Researcher: The target is the bacterial chaperone protein DnaJ, or a portion of it: MYITFNINPDPNFERAGDDLKTKVTIDLYTAVLGGEVTVNTLDGSVNLKVKPGTQNGTTVRLKGKGFPVYKKDGHFGDLFATYDVKLPTDLTDKQKELFEQLKNS

The starting antibody Fv, numbered sequentially along each chain, is: VH: QVQLKQSDAELVKPGASVKISCKASGYTSNYYFMHWVKQKPEQGLDWIGYIFLENGFIKYNEKFKDKVTLTADKSSSTASMHLNSLTSEDSAVYFCKRQYGYPEYWGQGTTLTVSS VL: DILMTQSHKFMSTSVGDRVSITCKASQDIKNQLAWYQQKPGRSPKVLIYSASNRYTGVPDRFTGSGSGTDFTLTISNVQSEDLTDYFCQQHENKPITFGVGTKLELK

Modeller: Every structure and outcome here is computed rather than measured.

Researcher: What does heavy-chain p.Tyr31Trp do in CDR-H1?

Modeller: It is predicted to boost binding and becomes the parent. Tyrosine rests against target Arg15 and Phe67; tryptophan also reaches Phe13 and Leu20, so its broader ring probably covers this largely hydrophobic patch better. The pose shifts, adding contacts for heavy-chain Phe33 and Phe52 but breaking the salt bridge from light-chain Lys94 to target Asp43.

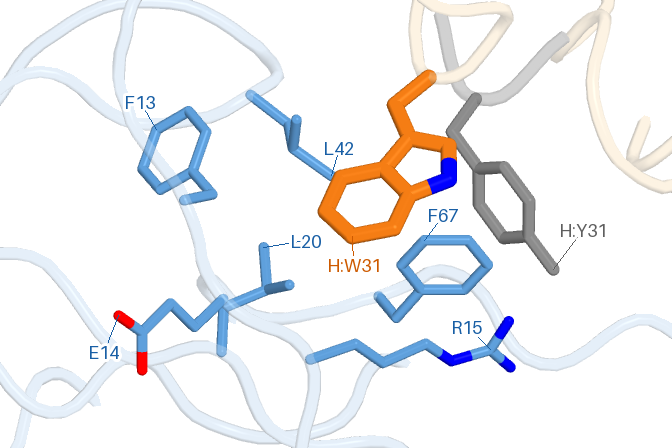
Heavy-chain p.Tyr31Trp near target Phe13, Arg15, Leu20 and Phe67, with the old side chain gray, the new one orange and target residues blue. These views use one predicted model apiece and draw its polar contacts as dashes; the description keeps to bonds found in a majority of the models.

Researcher: And heavy-chain p.Phe33Val/p.Tyr102Gly, in CDR-H1 and CDR-H3?

Modeller: The pair scores far below the parent. Phe33 normally lies against target Leu42, Asp43, Pro68 and Phe76, while Tyr102 touches Ser45 and hydrogen-bonds to Asn40 through its backbone. The variant has no reliable pose, and losing either ring could be responsible.

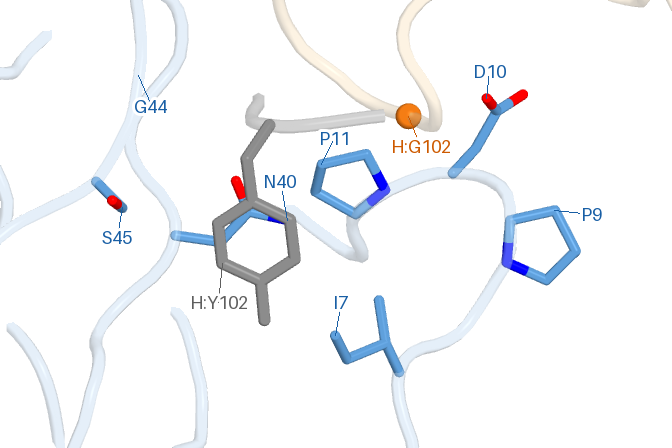
Heavy-chain p.Tyr102Gly, overlaid on the parent's pose, near target Asn40 and Ser45.

Researcher: How does heavy-chain p.Phe57Tyr/p.Pro103Tyr fare?

Modeller: This design is more likely to bind, by the model, and both mutations carry forward. In CDR-H2, Tyr57 keeps the packing on target Pro68 and Phe76, and its hydroxyl can hydrogen-bond to the Gly74 backbone. In CDR-H3, Pro103 touches target Pro9, whereas Tyr103 only grazes Asn40. Target Asp10 trades its salt bridge with heavy-chain Arg98 for a hydrogen bond with Tyr100 and packing with Trp31. Neither mutation can be credited separately.

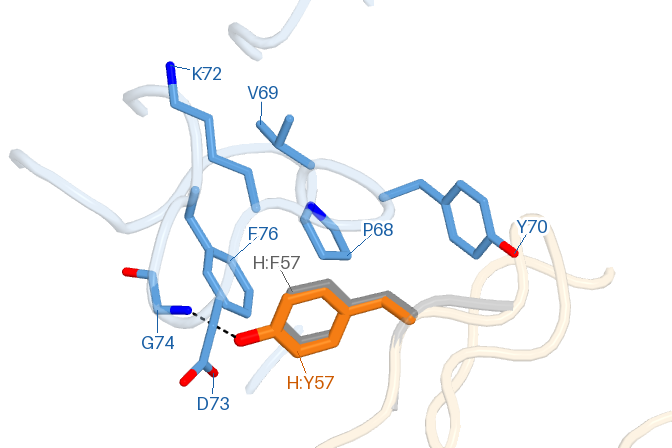
Heavy-chain p.Phe57Tyr near target Pro68, Gly74 and Phe76.

Researcher: What about heavy-chain p.Tyr102Pro with light-chain p.Lys94Arg?

Modeller: Together they are predicted to be advantageous, giving a new parent. In CDR-L3, Lys94 has no lasting contact, but Arg94 forms a salt bridge with target Asp43. Pro102 still touches target Asn40, though it loses the backbone hydrogen bond and the Ser45 contact. Arginine's longer reach or a stiffer CDR-H3 might explain the gain.

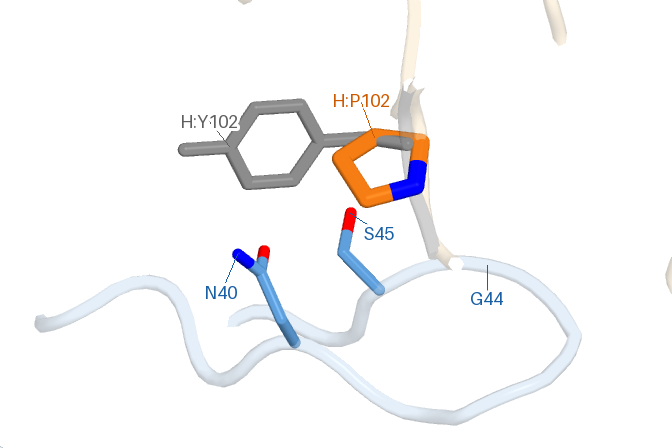
Heavy-chain p.Tyr102Pro near target Asn40, Gly44 and Ser45.

Researcher: What happens with heavy-chain p.Tyr100Ala/p.Pro102Ala in CDR-H3?

Modeller: They are predicted to diminish binding, so the parent stays. Tyr100 hydrogen-bonds to target Asp10 and Asn12 and packs against Asp10, Phe13 and Leu42; Ala100 touches only Pro11. Ala102 regains the backbone bond to target Asn40, and heavy-chain Arg98 its salt bridge. These gains apparently fall short of replacing the tyrosine, though losing proline may also matter.

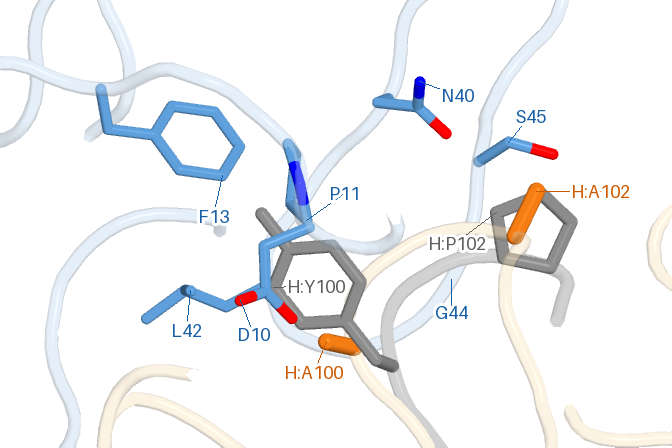
Heavy-chain p.Tyr100Ala/p.Pro102Ala near target Asp10, Pro11, Phe13, Asn40 and Leu42.

Researcher: And heavy-chain p.Trp31Leu/p.Phe52Tyr?

Modeller: By the model, that variant is far less likely to bind. Trp31 spans target Pro9, Asp10, Phe13, Arg15, Leu20 and Phe67, while leucine merely brushes Phe67. In CDR-H2, Tyr52 retains phenylalanine's contacts with target Leu42, Phe67 and Pro68. That points toward the lost tryptophan, without clearing the added hydroxyl.

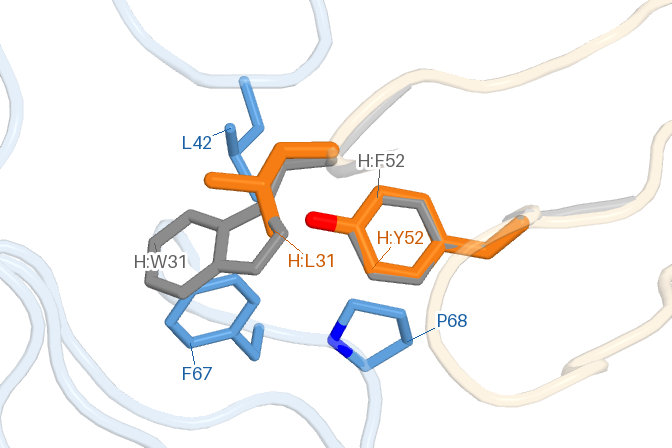
Heavy-chain p.Trp31Leu/p.Phe52Tyr near target Leu42, Phe67 and Pro68, with the parent overlaid on the new pose.

Researcher: What does heavy-chain p.Gly101Ser do in CDR-H3?

Modeller: It scores below the parent. Gly101 makes a backbone-to-backbone hydrogen bond with target Leu42. Serine instead bonds to target Asn40 and the Gly44 backbone, and heavy-chain Gln99 loses its bond to the Asp43 backbone. Glycine probably permits a close main-chain fit that is worth more than the new contacts.

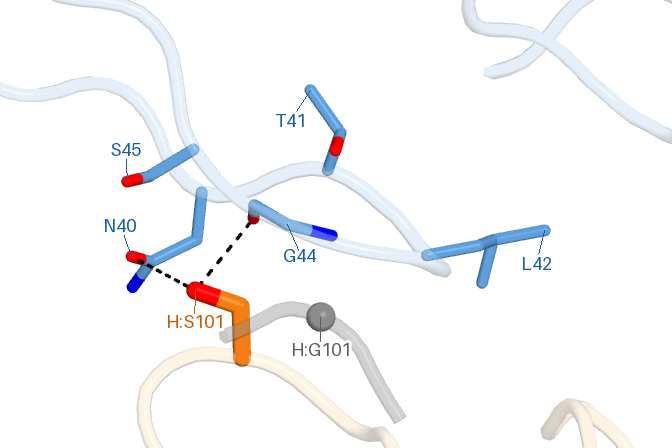
Heavy-chain p.Gly101Ser near target Asn40, Leu42 and Gly44.

Researcher: How about heavy-chain p.Glu54Asp in CDR-H2?

Modeller: It is predicted to be tolerated, scoring about level with the parent, which keeps glutamate. Both acids touch target Phe67, and heavy-chain Asn55 picks up a contact with target Tyr70. With the charge preserved, a slightly shorter side chain seems to matter little.

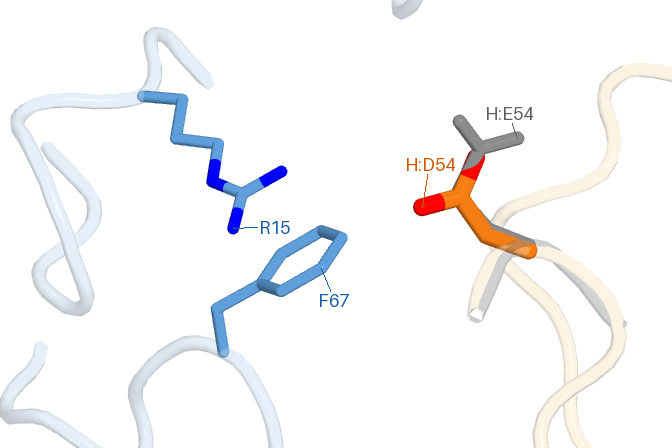
Heavy-chain p.Glu54Asp near target Arg15 and Phe67.

Researcher: What comes of heavy-chain p.Tyr57Trp/p.Tyr100Trp?

Modeller: The combination is predicted to be severely damaging. In the parent, Tyr57 packs against target Pro68, Val69 and Phe76 and bonds to the Gly74 backbone, while Tyr100 bonds to Asp10 and Asn12. Tryptophan is bulkier and lacks the hydroxyl, which could hurt at either site, but no dependable pose emerges to show where.

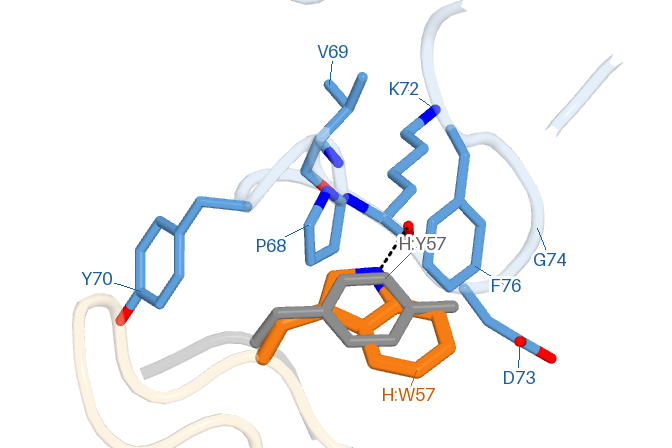
Heavy-chain p.Tyr57Trp near target Pro68, Val69, Gly74 and Phe76.

Researcher: And heavy-chain p.Phe33Asp with light-chain p.Asn31Leu?

Modeller: They score far below the parent. Asp33 gives up the packing on target Leu42, Pro68 and Phe76 and scarcely meets Asp43. In CDR-L1, Leu31 packs against target Asn47, which asparagine only skims, and the pose shifts. A negative charge among hydrophobic residues and beside another acid is the likelier problem, although the trial cannot separate the mutations.

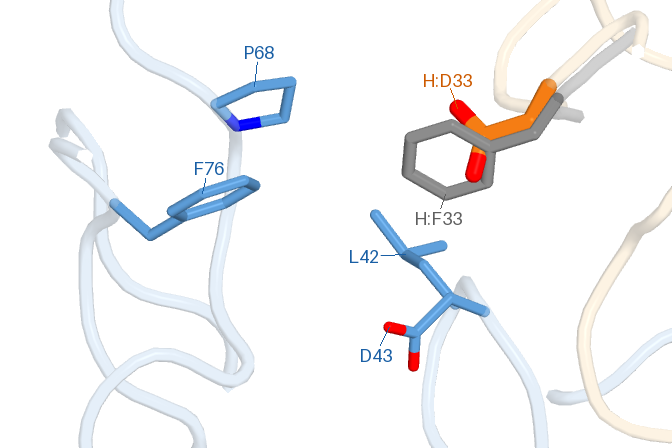
Heavy-chain p.Phe33Asp near target Leu42, Asp43, Pro68 and Phe76.

Researcher: What does heavy-chain p.Phe52Val do?

Modeller: It is predicted to diminish binding sharply. Valine keeps target Pro68 but no longer reaches Leu42 or Phe67, and heavy-chain Phe33 loses its hold on target Pro68 and Phe76. The two phenylalanines seem to work as a unit that a small hydrophobic side chain cannot support.

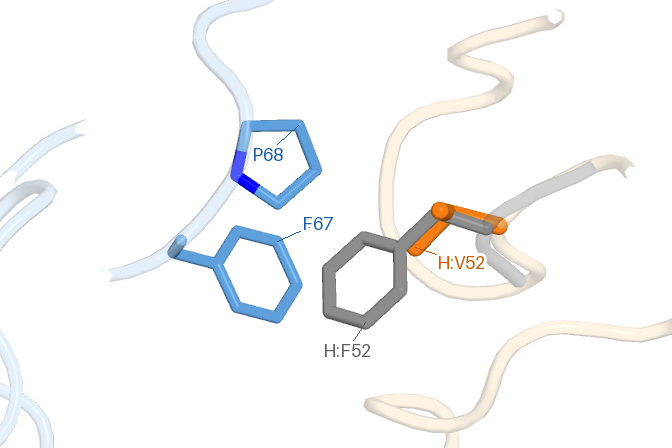
Heavy-chain p.Phe52Val near target Phe67 and Pro68, with the parent overlaid on the new pose.

Researcher: How does heavy-chain p.Ser29Phe/p.Glu54Asp fare?

Modeller: The model makes it less likely to bind. In CDR-H1, Ser29 lightly touches target Pro9 and Asp10, whereas Phe29 packs on Pro11. Asp54 gains a salt bridge with target Arg15, but heavy-chain Trp31 loses target Pro9, Asp10 and Leu20. Since p.Glu54Asp alone is neutral, the bulky Phe29 is the likely cause, perhaps by unseating the tryptophan.

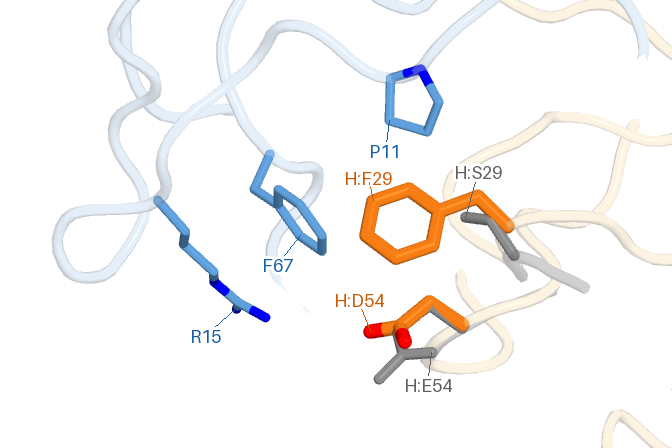
Heavy-chain p.Ser29Phe/p.Glu54Asp near target Pro11, Arg15 and Phe67, with the parent overlaid on the new pose.

Researcher: What about heavy-chain p.Trp31Phe?

Modeller: This mutation is predicted to be strongly damaging. Phenylalanine keeps target Leu20 and Phe67 and adds Leu42, but lets go of Pro9, Asp10, Phe13 and Arg15. Taken with the tyrosine and leucine results, this suggests the site needs the full breadth of tryptophan's double ring.

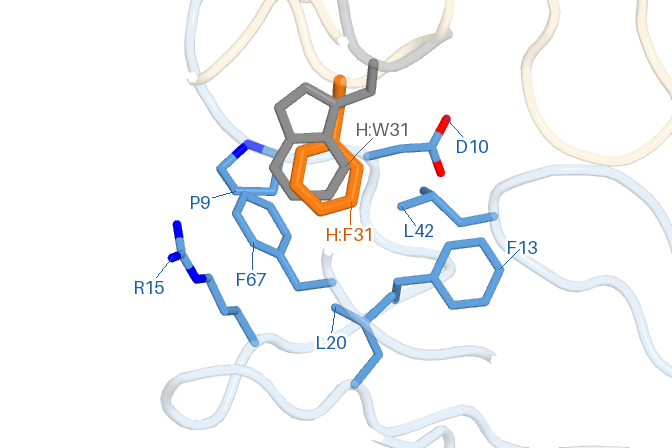
Heavy-chain p.Trp31Phe near target Pro9, Asp10, Phe13, Arg15, Leu20 and Phe67.

Researcher: And heavy-chain p.Gly101Arg?

Modeller: It scores far below the parent. Arginine packs against target Asn40 and Gly44 and hydrogen-bonds to Ser45, but the backbone bond to Leu42 disappears. Heavy-chain Gln99 and Tyr100 also lose their bonds to target Asp43 and Asp10, respectively. As with serine, a side chain here appears to disturb the loop's fit.

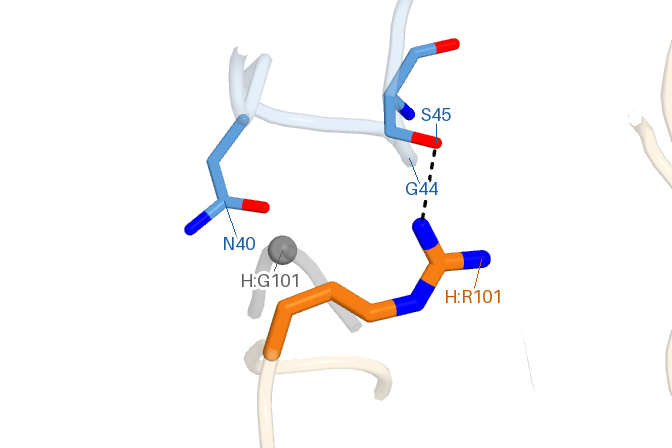
Heavy-chain p.Gly101Arg near target Asn40, Gly44 and Ser45, with the parent overlaid on the new pose.

Researcher: What happens with heavy-chain p.Gly101Asp and light-chain p.Arg94Leu?

Modeller: Together they are predicted to diminish binding greatly. They replace the glycine that bonds to target Leu42 and the arginine that pairs with Asp43, bringing an acid near Asp43 while removing its positive partner. Either could hurt, and the pose is too uncertain to say more.

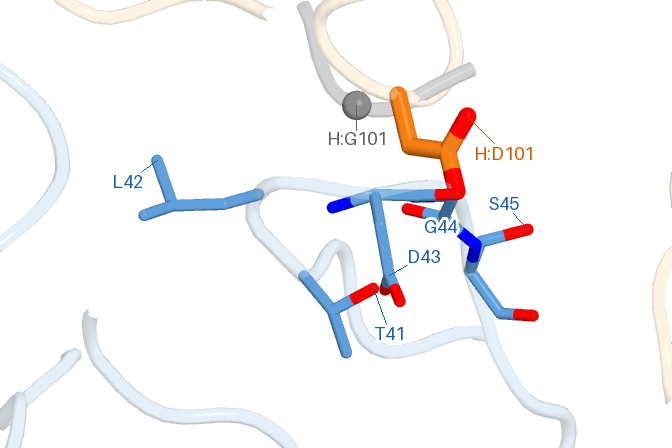
Heavy-chain p.Gly101Asp, overlaid on the parent's pose, near target Leu42, Asp43 and Gly44.

Researcher: And heavy-chain p.Phe33Ile with light-chain p.Ser52Ala?

Modeller: This variant is far less likely to bind, by the model, and has no trustworthy pose. Ser52, in CDR-L2, makes no consistent target contact, so suspicion falls on losing the Phe33 ring against target Leu42, Pro68 and Phe76. Isoleucine is hydrophobic but smaller and branched. Every replacement at 33 scores poorly, though always alongside another mutation.

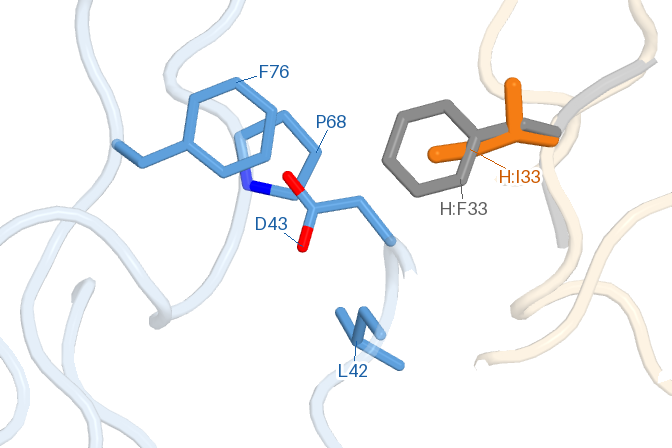
Heavy-chain p.Phe33Ile, overlaid on the parent's pose, near target Leu42, Asp43, Pro68 and Phe76.

Researcher: Which design is best overall?

Modeller: The one carrying heavy-chain p.Tyr31Trp/p.Phe57Tyr/p.Tyr102Pro/p.Pro103Tyr and light-chain p.Lys94Arg. It scores far above the start, with a confidently predicted interface: VH: QVQLKQSDAELVKPGASVKISCKASGYTSNWYFMHWVKQKPEQGLDWIGYIFLENGYIKYNEKFKDKVTLTADKSSSTASMHLNSLTSEDSAVYFCKRQYGPYEYWGQGTTLTVSS VL: DILMTQSHKFMSTSVGDRVSITCKASQDIKNQLAWYQQKPGRSPKVLIYSASNRYTGVPDRFTGSGSGTDFTLTISNVQSEDLTDYFCQQHENRPITFGVGTKLELK

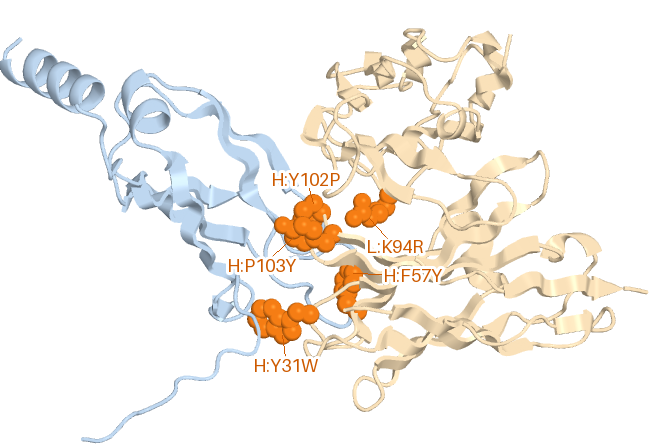
The final complex, with the target pale blue, the binder pale orange and side chains that differ from the start as orange spheres.

Researcher: What does this target want from a binder?

Modeller: The predictions favor aromatic rings over the target's hydrophobic surface: heavy-chain Trp31 across target Phe13, Arg15, Leu20 and Phe67, and heavy-chain Phe33 and Phe52 around target Leu42 and Pro68. Heavy-chain Tyr57 and Tyr100 appear to suit sites that combine packing with hydrogen bonds, to the target's Gly74 backbone and to Asp10 and Asn12, respectively.

They also favor heavy-chain Gly101 against the target's Leu42 backbone and, as a pair, heavy-chain Pro102 near target Asn40 with light-chain Arg94 at target Asp43. Heavy-chain 54 accepts either acid.

On the heavy chain, the predictions discourage smaller side chains at 31 and 52, or adding one at 101. Evidence from paired mutations also argues against replacing Phe33 or Tyr100, adding bulk at 29 or 57, and placing acids near target Asp43.